# Side-chain replacements in an antibody Fv against phosphoenolpyruvate–glycerone phosphotransferase

Target, the Lactobacillales enzyme or possibly one domain of it: MSNLLILVSHSPQITEGLKELLETMVPDDNNRFEVIAAGGTDDGEIGTSVNRILDPILANPDKEIFIFTDMGSAVLSAETALDFLDDDAKSHTHLVKGPLVEGAYVGAVQSTIDRTPEELLQAVKKQS

Starting Fv: VH: QVQLQESGPGLVKPSQTLSLTCSFSGFSLDELESAVGWIRQPSGKGLEWLAYIDWEGNTYYNPSLKSRLTISKDTSKNQVSLKITSVTAADTAVYFCARARLNIIQYWGQGTLVTVSS VL: DIQMTQSTSSLSASVGDRVTITCRASQRIEHYVAWYQQKPGKAVKLLIYYMYQRQSGVPSRFSGSGSGTDYTLTISSLQQEDFATYFCQQIYSPPYTFGQGTKLEIK

Modelled complex:
């Protein structure tokens, strides 16, 4: 099963840059993770969009989903997206605590090895 | 407990301005992605979306009525108001207040009938 | 403006029937569809949003699906309380238009 890593920041460029970094620096021969850059508003401006977070979740019902955020307003948007999930979708979606860049890197690495969601979350916590 | 209550004039004469007020409780319009607005339903007909005012104060209007519509909020009173100018018989309908989040209408008021008649 | 078309204005069915109600969008709107139930004398009730997400408190016999620009609301085993008028709505872009409604009547 592959993981979906959703990156949330008020800057679309931060999340696009982090996506490129993860895809380049973390070898993924078995396609164990996919990265979604969900920063910025729907129009590509500074801010956040609950729908940019929610849409990938709804499109990937068979993946374990990990959401990484940078700031308080990004956390609020991610929490709001979780409020709109039914119980099934919510059971496989995880809001990851910790710094965006370091957390997402650890999350990508952990996705390439056999980890439970709990083990992945614990690994991110230890690195912060 | 989310509640929405419409109030309005019942009867309005043609060419006058229709004023509606929605009083609500159980949520704050300041919540992220919240909107409050108005939908109407002429007798025996479908639903027509009219306007939203969102948590940032942005307003959104149905283009077919845009020049006649004004939506506003009074956060201190937990109220949202709609005005429709220059009414005609075509504006006769039940008017619903609605609370939406992400444009999904989660709660509707019971509706208030407004009749436009000489 | 995006038009939502419910071509069937009225359906007759019996308790226990499986019922489908369809709605077509005039353009692609992805999963941005909601379904509502309206009964006389009662507040309109949200059933399904984002095409298939069931609102809290809505019975599991209600489900939604879609393909292309066609969207369906399904009631798997009709109950007496389900006789009502059903509306689809696109929530993709303003104006957030509704279908004309489909009245579900007892046979």

The site comprises target helix residues V50, N51, L54, D55, L58, L76, S77, T80, F84, D88 and A89, and loop residues L85 and D86. Initially, the heavy chain meets target V50, L76, S77 and F84, while the light chain shares F84 and reaches N51, L54, D55, L58 and D86. Numbering is sequential along each chain.

All structures and binding changes here are computed, with none measured. Each variant is built from and compared with the incumbent, the best design so far.

## Heavy-chain E33D + light-chain Y50Q

This pair is predicted to impair binding. Heavy-chain E33 rests against target V50, which the shorter aspartate only grazes. In CDR-L2, glutamine keeps the tyrosine's contact with target L58 but loses L54 and the hydrogen bond to N51. Either replacement could be responsible.

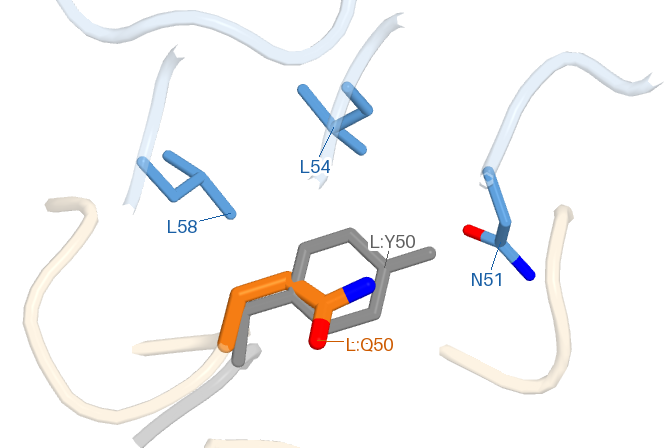
Light-chain Y50Q, with the old side chain in gray, the new one in orange, and target N51, L54 and L58 in blue. These views use one predicted model apiece and draw its polar contacts as dashes; a bond that most other predictions lack is treated as absent in the text.

## Heavy-chain L102N + light-chain Y32Q

The variant is a far poorer predicted binder. In the incumbent, heavy-chain L102 of CDR-H3 lies against target V50 and F84, and light-chain Y32 of CDR-L1 hydrogen-bonds to target D55. The variant cannot be placed reliably, so its contacts are unknown. A polar amide may suit that hydrophobic patch poorly, but the two effects are not separated.

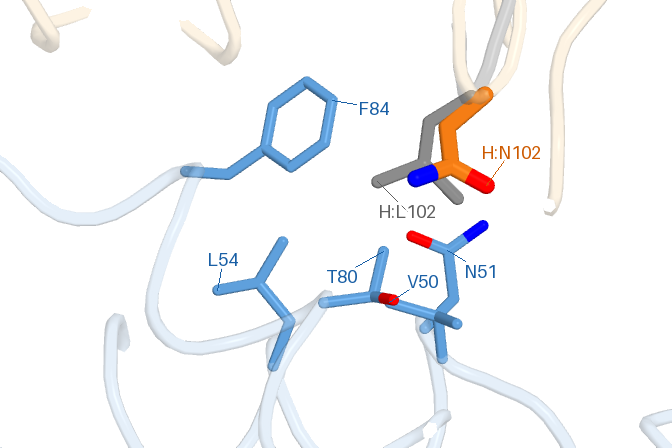
Heavy-chain L102N, laid onto the earlier design's pose, with target V50, N51, L54, T80 and F84.

## Light-chain Y32W

Predicted affinity decreases sharply with Y32W. No dependable binding geometry emerges, but tryptophan is bulkier and lacks the hydroxyl that tyrosine offers target D55, and either difference could matter.

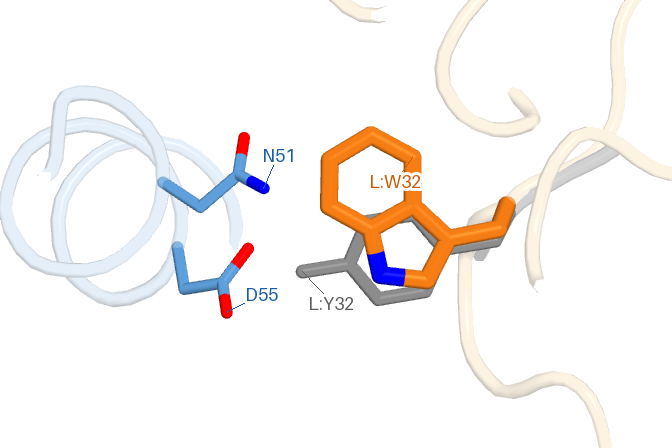
Light-chain Y32W beside target N51 and D55.

## Heavy-chain L102M

L102M leaves predicted affinity about the same. Methionine preserves the hydrophobic contacts with target V50 and F84 and also reaches N51, while light-chain Y50 loses its hydrogen bond to that residue. Gain and loss may cancel, and leucine stays.

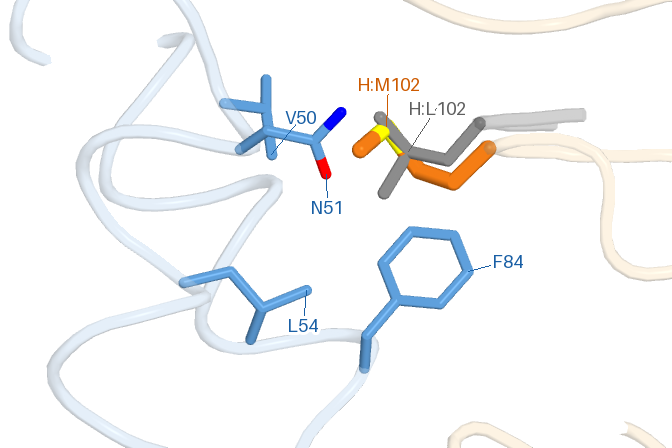
Heavy-chain L102M among target V50, N51, L54 and F84.

## Heavy-chain R101W

R101W comes out far behind in the prediction. The CDR-H3 arginine lies against target F84, whereas the variant's placement is uncertain. A broad, rigid indole may not fit where a flexible chain does.

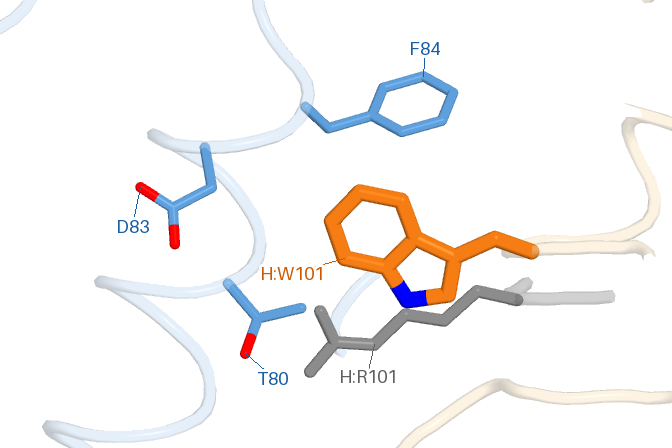
Heavy-chain R101W near target T80, D83 and F84.

## Light-chain Y32N + Y49V

Together these replacements are predicted to impair binding severely. Light-chain Y32 hydrogen-bonds to target D55, and framework Y49 both contacts target F84 and hydrogen-bonds to its backbone. The shorter side chains probably cannot span these gaps, although there is no reliable structure to confirm it.

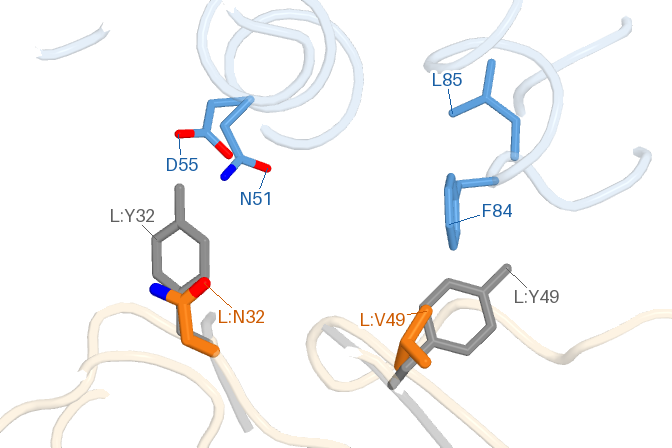
Light-chain Y32N + Y49V with target N51, D55, F84 and L85.

## Heavy-chain I104V

I104V is a better predicted binder and becomes the incumbent. Both side chains contact target F84 from CDR-H3, but the backbone of light-chain R54 now gains a hydrogen bond to target D86. Trimming a methyl group may let the Fv settle into a position that permits this bond.

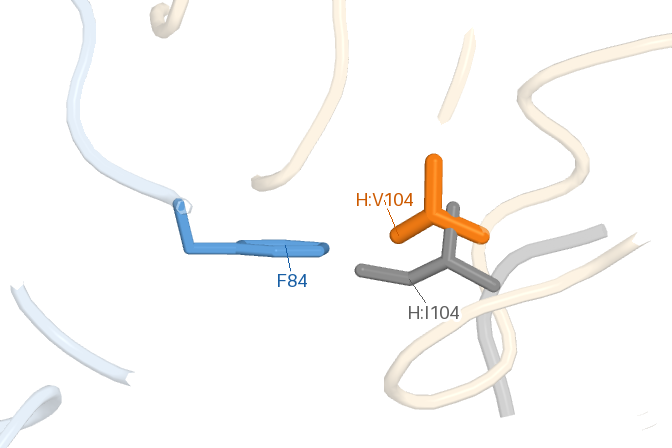
Heavy-chain I104V next to target F84.

## Heavy-chain L102I

Predicted affinity decreases with L102I. Isoleucine meets target V50 and F84 just as leucine does, so the contacts do not explain the result. Branching nearer the backbone may fit less comfortably here.

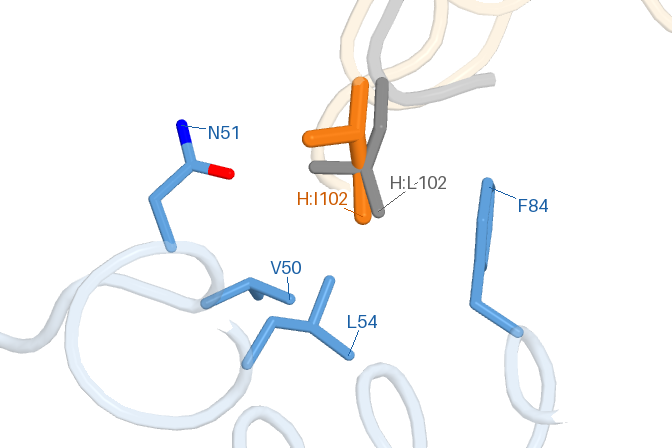
Heavy-chain L102I with target V50, N51, L54 and F84.

## Light-chain Y50S

Y50S comes out behind in the prediction. The incumbent's tyrosine spans target L54, L58 and F84, of which serine retains only F84. Light-chain M51 picks up target L58, but light-chain Y52 loses its hold on that residue, and light-chain H31 loses its hydrogen bond to target D55. The ring seems both to cover hydrophobic surface and to help position its neighbors.

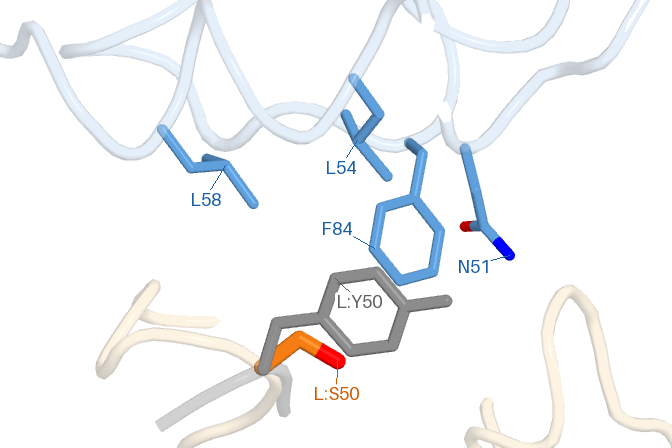
Light-chain Y50S facing target N51, L54, L58 and F84.

## Light-chain Y32R

Y32R is predicted to improve binding and is carried forward with heavy-chain I104V. The hydrogen bond to target D55 becomes a salt bridge, while light-chain H31 gives up its own bond to that aspartate. Pairing the carboxylate with a long, positively charged side chain apparently outweighs the loss, and glutamine, tryptophan and asparagine offer no such charge.

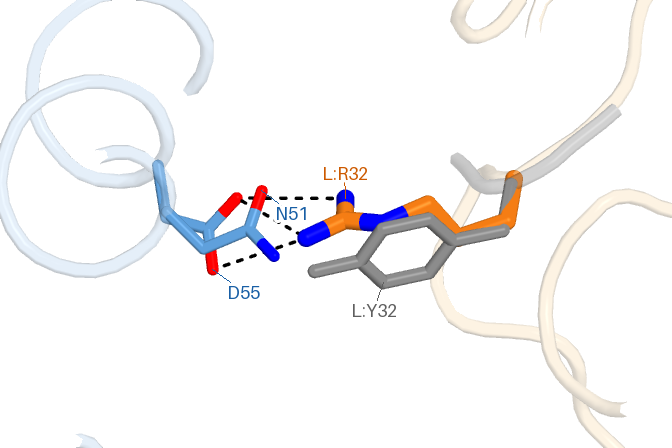
Light-chain Y32R beside target N51 and D55.

## Light-chain Y49M

Y49M is a much poorer predicted binder. Methionine still touches target F84 but loses the hydrogen bond to its backbone, and the bond from light-chain R54 to target D86 also disappears. Heavy-chain L32 trades target T80 for S77, and heavy-chain R101 engages target T80 and F84. These adjustments evidently do not make up for the lost polar contacts.

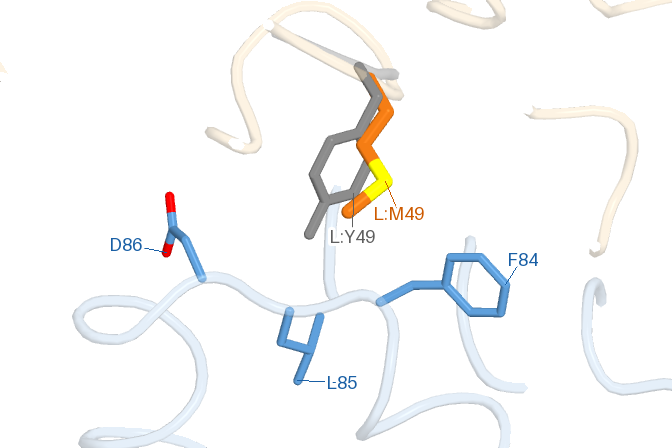
Light-chain Y49M near target F84, L85 and D86.

## Light-chain Y49W + Y52W

With both tryptophans, predicted affinity decreases greatly. Light-chain W49 contacts target L54 and F84 without the backbone hydrogen bond. Light-chain W52 finds no stable partner, whereas the tyrosine lies against target L58 and bonds to its backbone. Target F84 gains heavy-chain R101 but loses heavy-chain V104 and light-chain Y50, and light-chain R54 releases target D86. The larger rings may displace the interface, though their separate effects are unknown.

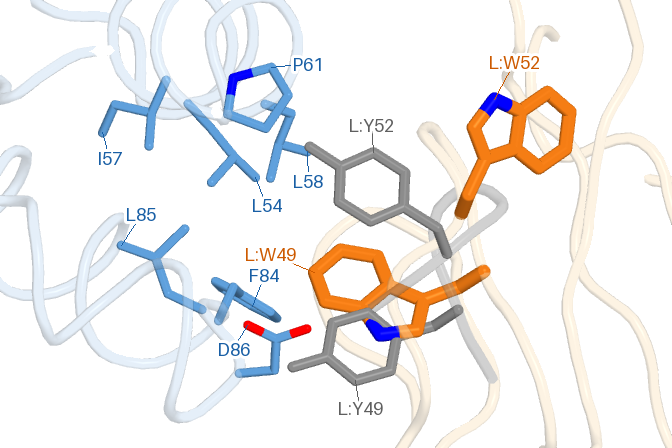
Light-chain Y49W + Y52W with target L54, I57, L58, P61, F84, L85 and D86.

## Light-chain Y49R + Y52N

This variant is a poorer predicted binder. Light-chain R49 stays against target F84 and hydrogen-bonds to the backbones of F84 and L85. Light-chain N52 gives up target L58 and only skims D86, against which light-chain Q53 no longer packs. Retained backbone bonding may explain why the decline is milder than with Y49M, but the second replacement clouds the comparison.

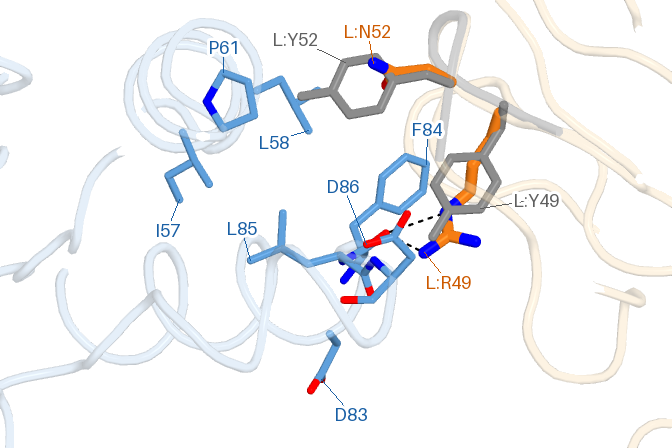
Light-chain Y49R + Y52N among target residues including L58, F84, L85 and D86.

## Heavy-chain V104Y

V104Y is predicted to impair binding markedly. Tyrosine keeps the contact with target F84, which heavy-chain R101 also gains. However, light-chain Y50 separates from F84, and light-chain R54 loses its bond to target D86. Since valine also outperforms isoleucine, space here appears limited.

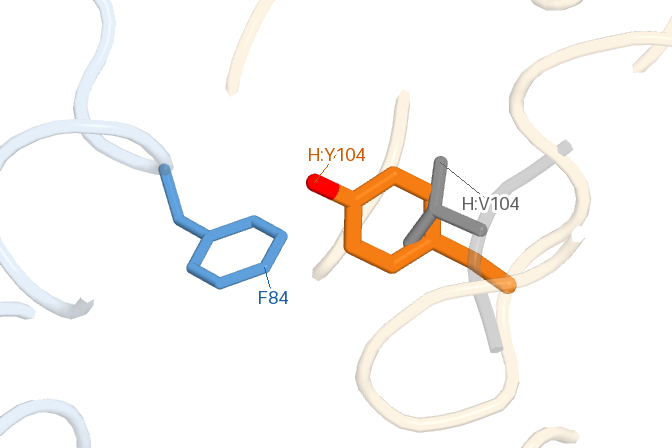
Heavy-chain V104Y next to target F84.

## Light-chain Y49I

In the prediction, Y49I comes out far behind. Like methionine, isoleucine touches target F84 without bonding to its backbone. Light-chain R54 again loses target D86, and heavy-chain L32 loses target T80. Hydrophobic contact alone seems insufficient at this framework position.

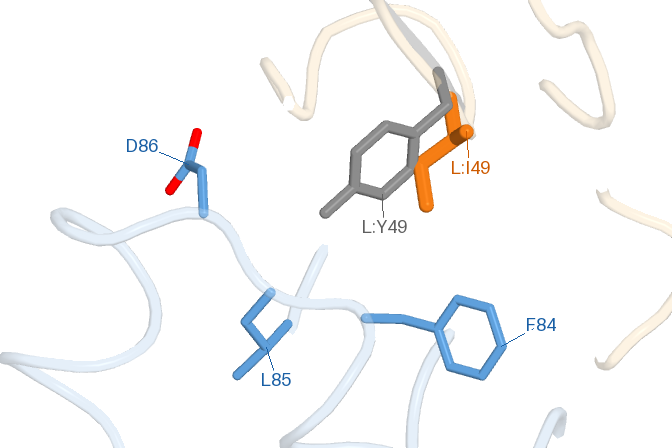
Light-chain Y49I near target F84, L85 and D86.

## Heavy-chain R101M + light-chain Y52M

Predicted affinity increases with this pair, and both replacements are kept. The incumbent's heavy-chain R101 only brushes target T80 and F84, whereas methionine settles against F84. Light-chain M52 surrenders the tyrosine's packing and backbone bond at target L58 and merely grazes D86, while light-chain Y50 loses target L54. A flexible, uncharged chain against F84 is a plausible source of the gain, but neither replacement is tested alone.

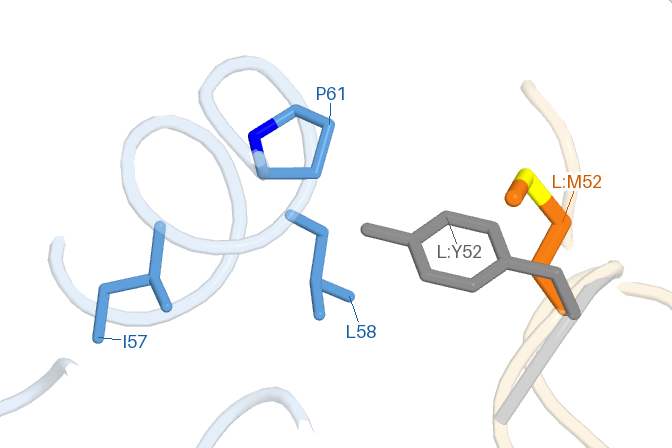
Light-chain Y52M with target I57, L58 and P61.

## Heavy-chain R101M + I104V with light-chain Y32R + Y52M

The best design overall combines these replacements. It is a far better predicted binder than the starting Fv, and its interface is modelled with confidence.

Final Fv: VH: QVQLQESGPGLVKPSQTLSLTCSFSGFSLDELESAVGWIRQPSGKGLEWLAYIDWEGNTYYNPSLKSRLTISKDTSKNQVSLKITSVTAADTAVYFCARAMLNVIQYWGQGTLVTVSS VL: DIQMTQSTSSLSASVGDRVTITCRASQRIEHRVAWYQQKPGKAVKLLIYYMMQRQSGVPSRFSGSGSGTDYTLTISSLQQEDFATYFCQQIYSPPYTFGQGTKLEIK

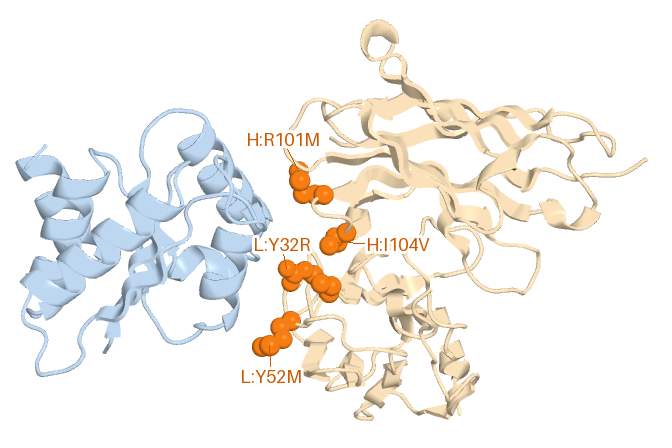
The whole final complex, with the target in pale blue, the Fv in pale orange and the side chains that differ from the start as orange spheres.

## What the target wants from a binder

The predictions favor a closely fitted hydrophobic surround for target F84, formed by heavy-chain M101, L102 and V104 with light-chain Y49 and Y50. In the heavy chain, position 104 does best with compact valine, and 102 with leucine or methionine. Position 101 accepts flexible methionine, though its benefit is seen only alongside light-chain Y52M. Heavy-chain L32 and E33 extend the interface over target V50.

In the light chain, the predictions favor arginine at 32 opposite target D55, a ring at 50 covering target L58, and tyrosine at 49 to bond with the backbone of target F84. Light-chain Q53 and the R54 backbone hold target D86, and every variant that loses the R54 bond falls far behind, although other contacts change too.

The predictions argue against large aromatics at heavy-chain 101 and 104 or tryptophan at light-chain 32. They also disfavor isoleucine at heavy-chain 102, small polar residues at light-chain 50, and purely hydrophobic residues at light-chain 49.